Student: The target is the divalent-cation tolerance protein CutA: MSITVYTTAPDEKSAETLAKEIVVAKLGSCCNFWPVRTIYSWEGELRDDTEHIILIKTSKKKFDDLEKYIVKNHPYSMPAIVSFPWDDSHKPFKDWVNNND

The starting minibinder is: GSTVTLNMPDGVSSANVKSKTKSADEIKAKVEEAKKEVAEYYDLHIVRVDEDENSVRFVLTKNENATDENDTVTLTIGGVEQTAPAKKPRR

Where do they meet?

Tutor: The binder's sheet covers target helix residues including K13, E21, V24, A25, Y69 and N73. Its tail follows the target's H74–M78 loop toward Y40 and W42. All structures and binding effects here are computed, so they are plausible guesses rather than measurements.

Student: I'll name binder residues first, then their target partners. The first trial is V47A+R48F. V47 packs against K20 and E21, R48 against T17 and the like-charged K13.

Tutor: Predicted affinity decreases. A47 keeps only E21, and F48 only K13. Lost packing may outweigh any relief from repulsion.

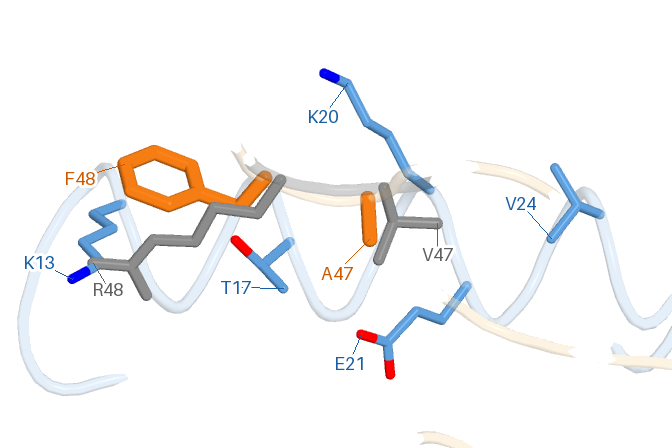
V47A+R48F near target K13, T17, K20 and E21, with old side chains gray, new ones orange and target residues blue. Dashes in these pictures mark polar contacts in a single prediction; only those that persist from model to model count as bonds in the text.

Student: What about S13N+V47E+K87R? S13 grazes K72, V47 meets K20 and E21, and K87 hydrogen-bonds to the backbone of V71, K72 and H74.

Tutor: Predicted affinity decreases sharply, leaving no reliable pose. Glutamate beside target E21 may be repelled, though no substitution is isolated.

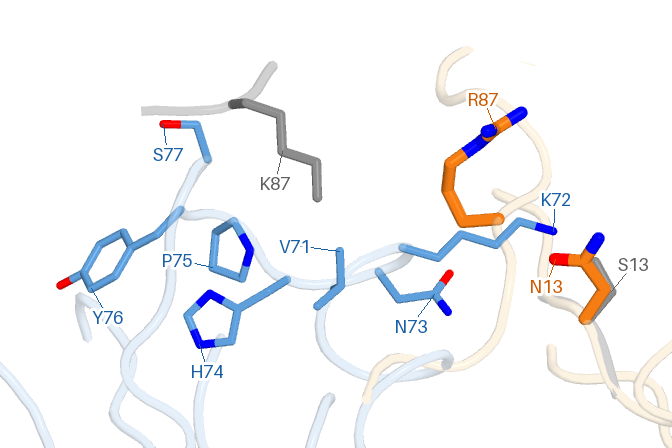
K87R and S13N, overlaid on the earlier pose, near target V71–S77.

Student: And S14D+K88G? S14 hydrogen-bonds to N73, and K88's backbone pairs with P75 and S77.

Tutor: There is a large decrease in predicted affinity, and placement becomes uncertain. Glycine could loosen the tail, or aspartate could repel target E21.

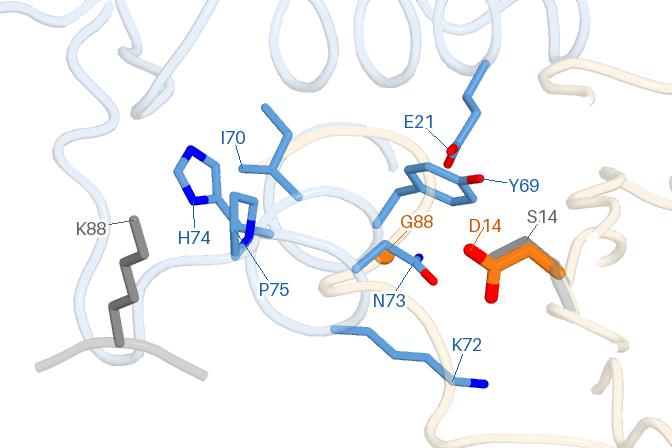
K88G and S14D, overlaid on the earlier pose, near target E21, N73 and P75.

Student: R48K+K88E changes the arginine against K13 and T17, and that same backbone-paired lysine.

Tutor: Predicted affinity is essentially unchanged, so the starting design remains the incumbent. K48 touches only K13. E88 keeps the backbone bonds, which probably explains why charge reversal is tolerated.

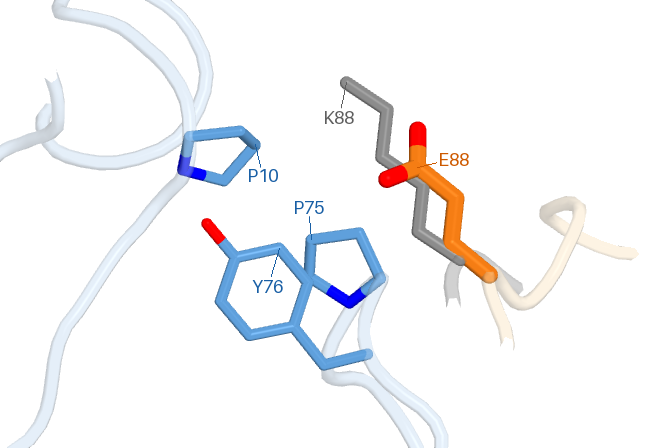
K88E beside target P10, P75 and Y76.

Student: H45Q+R91M? H45 rests on V24, while R91 lies against Y40 and forms a salt bridge with D49.

Tutor: Predicted affinity decreases. Q45 still meets V24, but M91 only brushes its neighbors. Losing arginine's salt bridge and packing is the likelier cause.

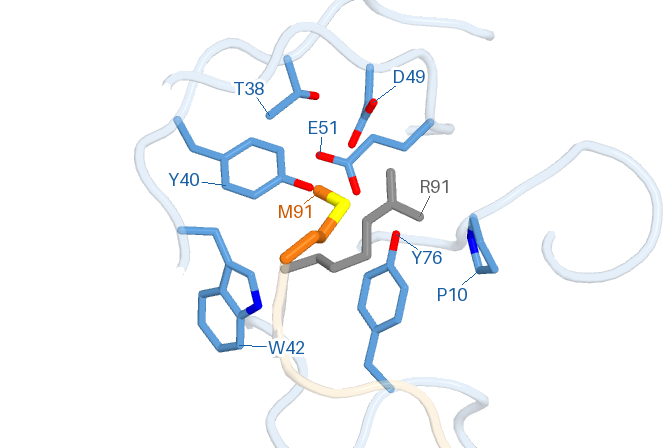
R91M near target Y40, W42, D49 and E51.

Student: S14L+R90I replaces the serine bonded to N73 and the arginine lying against W42 and M78.

Tutor: Predicted affinity decreases steeply, with no dependable pose. Leucine lacks serine's hydroxyl, and branched isoleucine may fit poorly against the tryptophan.

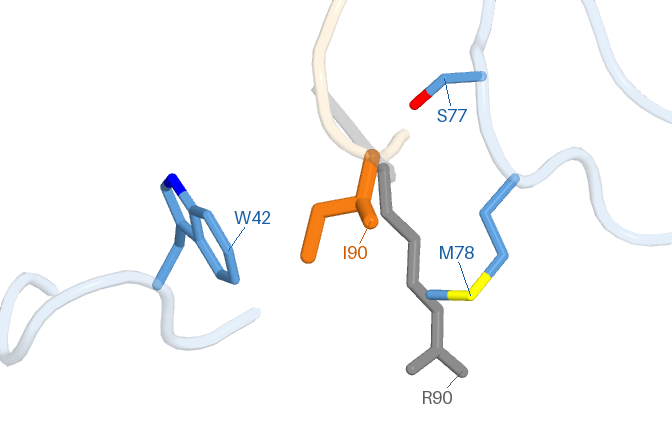
R90I beside target W42, S77 and M78.

Student: How about V47T+R48M+T61V? V47 contacts K20 and E21, R48 contacts K13 and T17, and T61 touches A25.

Tutor: Predicted affinity increases, making this the incumbent. T47 hydrogen-bonds to E21, M48 meets K13 without a competing charge, and V61 offers A25 a nonpolar surface. Any of these could contribute.

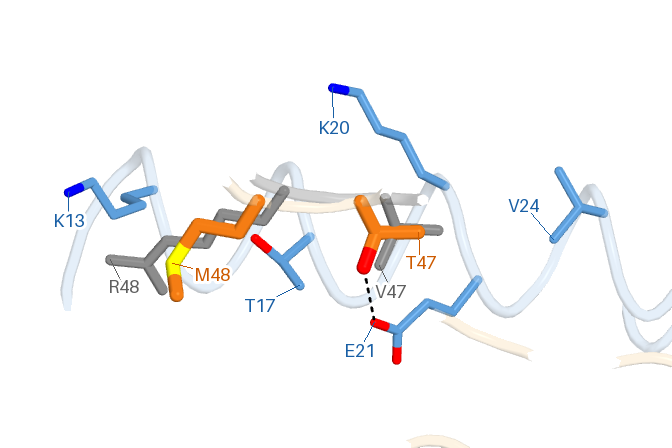
V47T and R48M near target K13, T17 and E21.

Student: V12S+T47V? V12 sits against A25 and Y69, and T47 has that bond to E21.

Tutor: Predicted affinity decreases greatly, and the pose is unresolved. Losing a hydrophobic contact together with a hydrogen bond may undermine the sheet's grip.

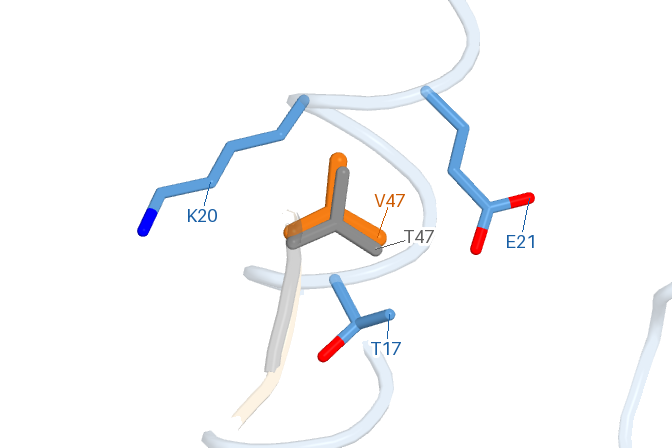
T47V beside target T17, K20 and E21.

Student: V59D+K87H alters the valine against E21 and the lysine bonded to the backbone around K72.

Tutor: Predicted affinity decreases sharply, without a trustworthy pose. Aspartate probably repels E21, and histidine may lack lysine's reach.

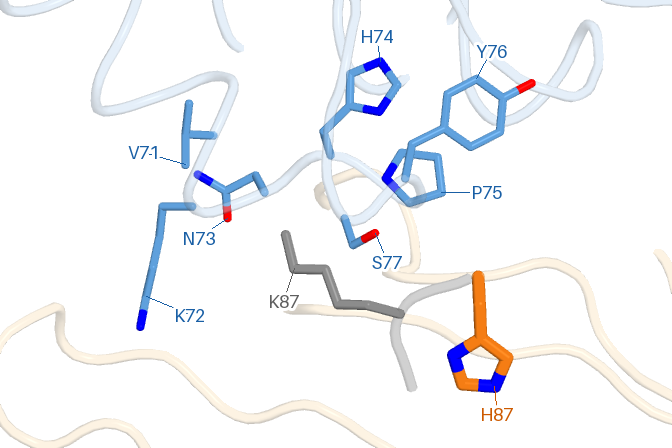
K87H near target V71, K72 and H74.

Student: Then S14I+V38L+H45N? S14 bonds to N73, H45 touches V24, and V38, in the binder's helix, has no steady partner.

Tutor: The decrease in predicted affinity is large, and no clear pose emerges. Isoleucine may crowd serine's polar site, but the other substitutions could also matter.

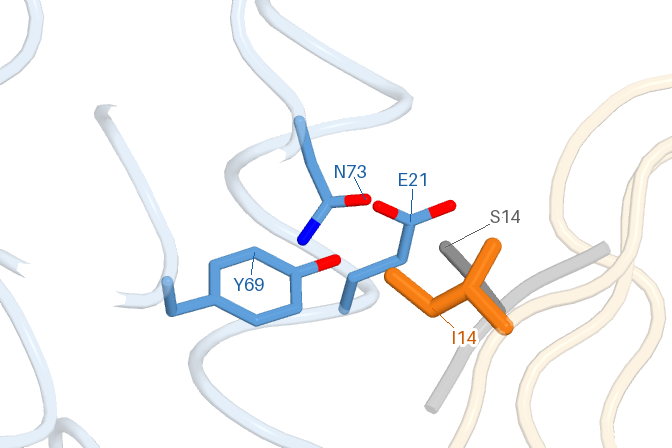
S14I among target E21, Y69 and N73.

Student: What of K87E+K88R? K87 bonds to the backbone of V71, K72 and H74, while K88 pairs with P75 and S77.

Tutor: Predicted affinity increases, and this becomes the incumbent. E87 has no steady contact, but R88 bonds to the backbone of V71, H74 and Y76. Binder P89 and R90 now pair backbones with target S77 and M78. The tail seems to shift register, anchored by arginine's multiple hydrogen-bond donors.

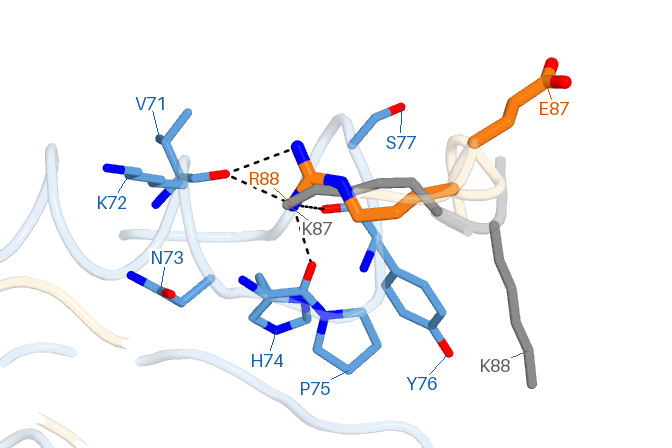
K87E+K88R along target V71–S77.

Student: T47V+R90Y? T47 bonds to E21, and R90 packs against W42 and M78.

Tutor: Predicted affinity decreases heavily, leaving placement uncertain. Valine cannot keep the hydrogen bond, and a rigid tyrosine ring may disturb the tail.

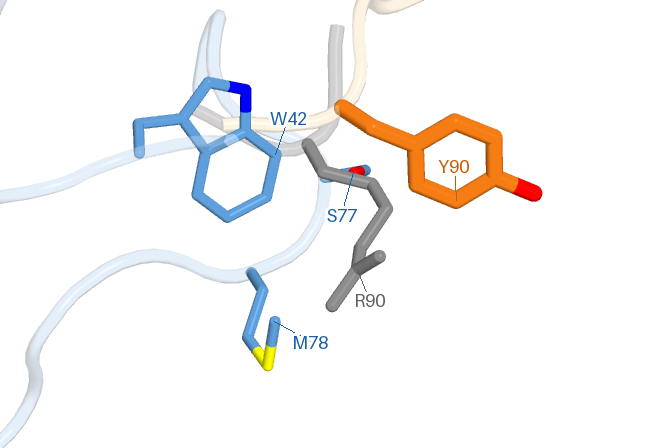
R90Y near target W42, S77 and M78.

Student: Consider R57Y+P89E. R57 forms a salt bridge with E21 and bonds to N73, while P89 pairs with S77.

Tutor: A large decrease in predicted affinity follows, with no reliable pose. Tyrosine cannot replace the salt bridge, and removing proline may make the tail too flexible.

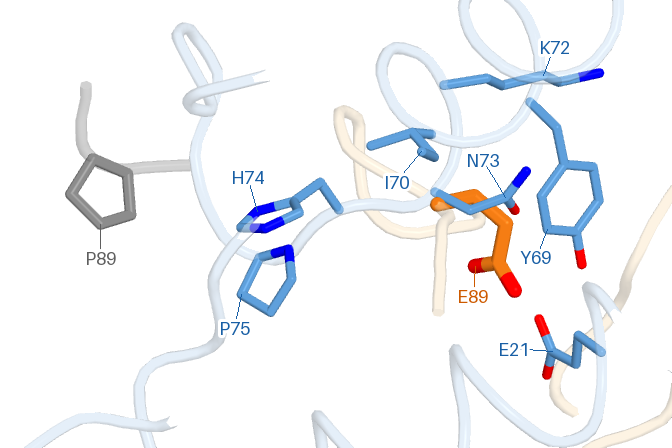
P89E, overlaid on the earlier pose, with target K72, N73, H74 and P75.

Student: And D10K alone? D10 forms a salt bridge with K68 but lies near the acidic D65.

Tutor: Predicted affinity holds about level, so the incumbent stays. K10 bridges to D65 but approaches K68, apparently exchanging one attraction and repulsion for another.

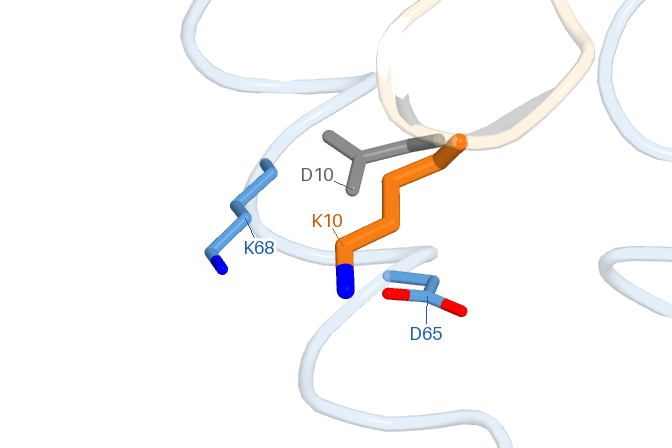
D10K beside target D65 and K68.

Student: V59T+V61I+R88Y? V59 touches E21, V61 touches A25, and R88 bonds to the target backbone.

Tutor: Predicted affinity decreases. T59 and I61 reach V24, while Y88 packs against P10, P75 and Y76 and bonds to D11. The tail's pairing with target S77 and M78 disappears, plausibly because its arginine anchor is gone.

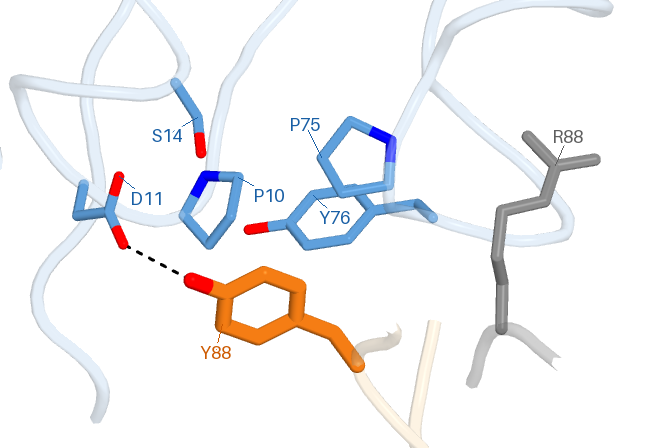
R88Y near target P10, D11, P75 and Y76, with the old binder overlaid on the new pose.

Student: S14D+R57N+R91Y? S14 and R57 bond to N73, R57 bridges to E21, and R91 meets Y40, W42 and E51.

Tutor: Predicted affinity decreases steeply, and the pose is unresolved. Removing two salt-bridging arginines while adding an acid probably suits these glutamates poorly.

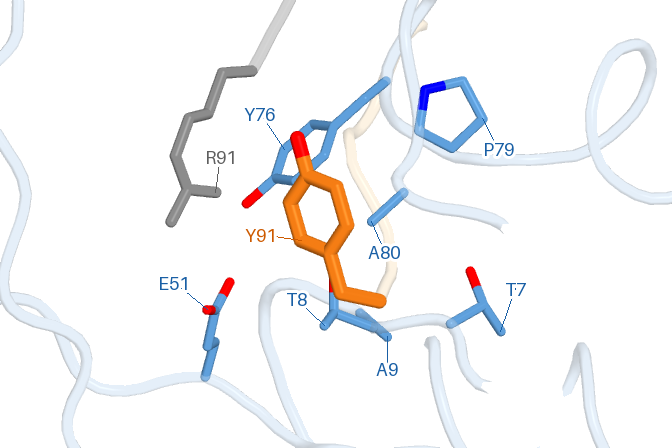
R91Y, overlaid on the earlier pose, near target E51, Y76 and P79.

Student: What does V59T do alone, replacing the valine against E21?

Tutor: It increases predicted affinity and joins the incumbent. T59 packs against V24, binder S14 switches from N73 to Y69, and binder M48 gains T17. A small polar residue may settle the sheet better beside E21. The earlier decrease involving V59T therefore probably comes from its companions.

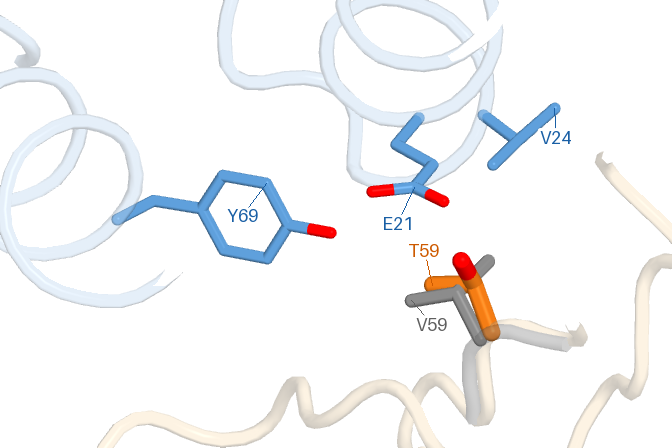
V59T among target E21, V24 and Y69.

Student: Which design is best overall?

Tutor: The one carrying V47T+R48M+V59T+T61V+K87E+K88R, with a confidently modelled interface and predicted affinity far above the start: GSTVTLNMPDGVSSANVKSKTKSADEIKAKVEEAKKEVAEYYDLHITMVDEDENSVRFTLVKNENATDENDTVTLTIGGVEQTAPAERPRR

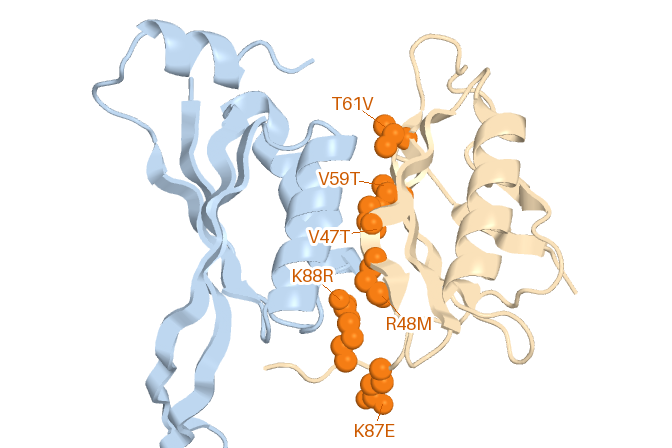
The final complex, with the target pale blue, the binder pale orange and substituted side chains as orange spheres.

Student: So what does this target want?

Tutor: On the binder's sheet, the predictions favor T47 and R57 as polar partners for target E21, and uncharged M48 beside target K13. They favor small hydroxyl side chains at binder positions 14 and 59, and valines at 12 and 61 against target A25.

In the tail, they favor R88 bonding to the target backbone, P89 and R90 pairing along the loop, and R91 reaching target Y40, W42 and E51.

They disfavor acids near target E21, bulk at binder position 14, and uncharged replacements for the tail's arginines. Those warnings come from combined substitutions, however, and only V59T shows a benefit in isolation.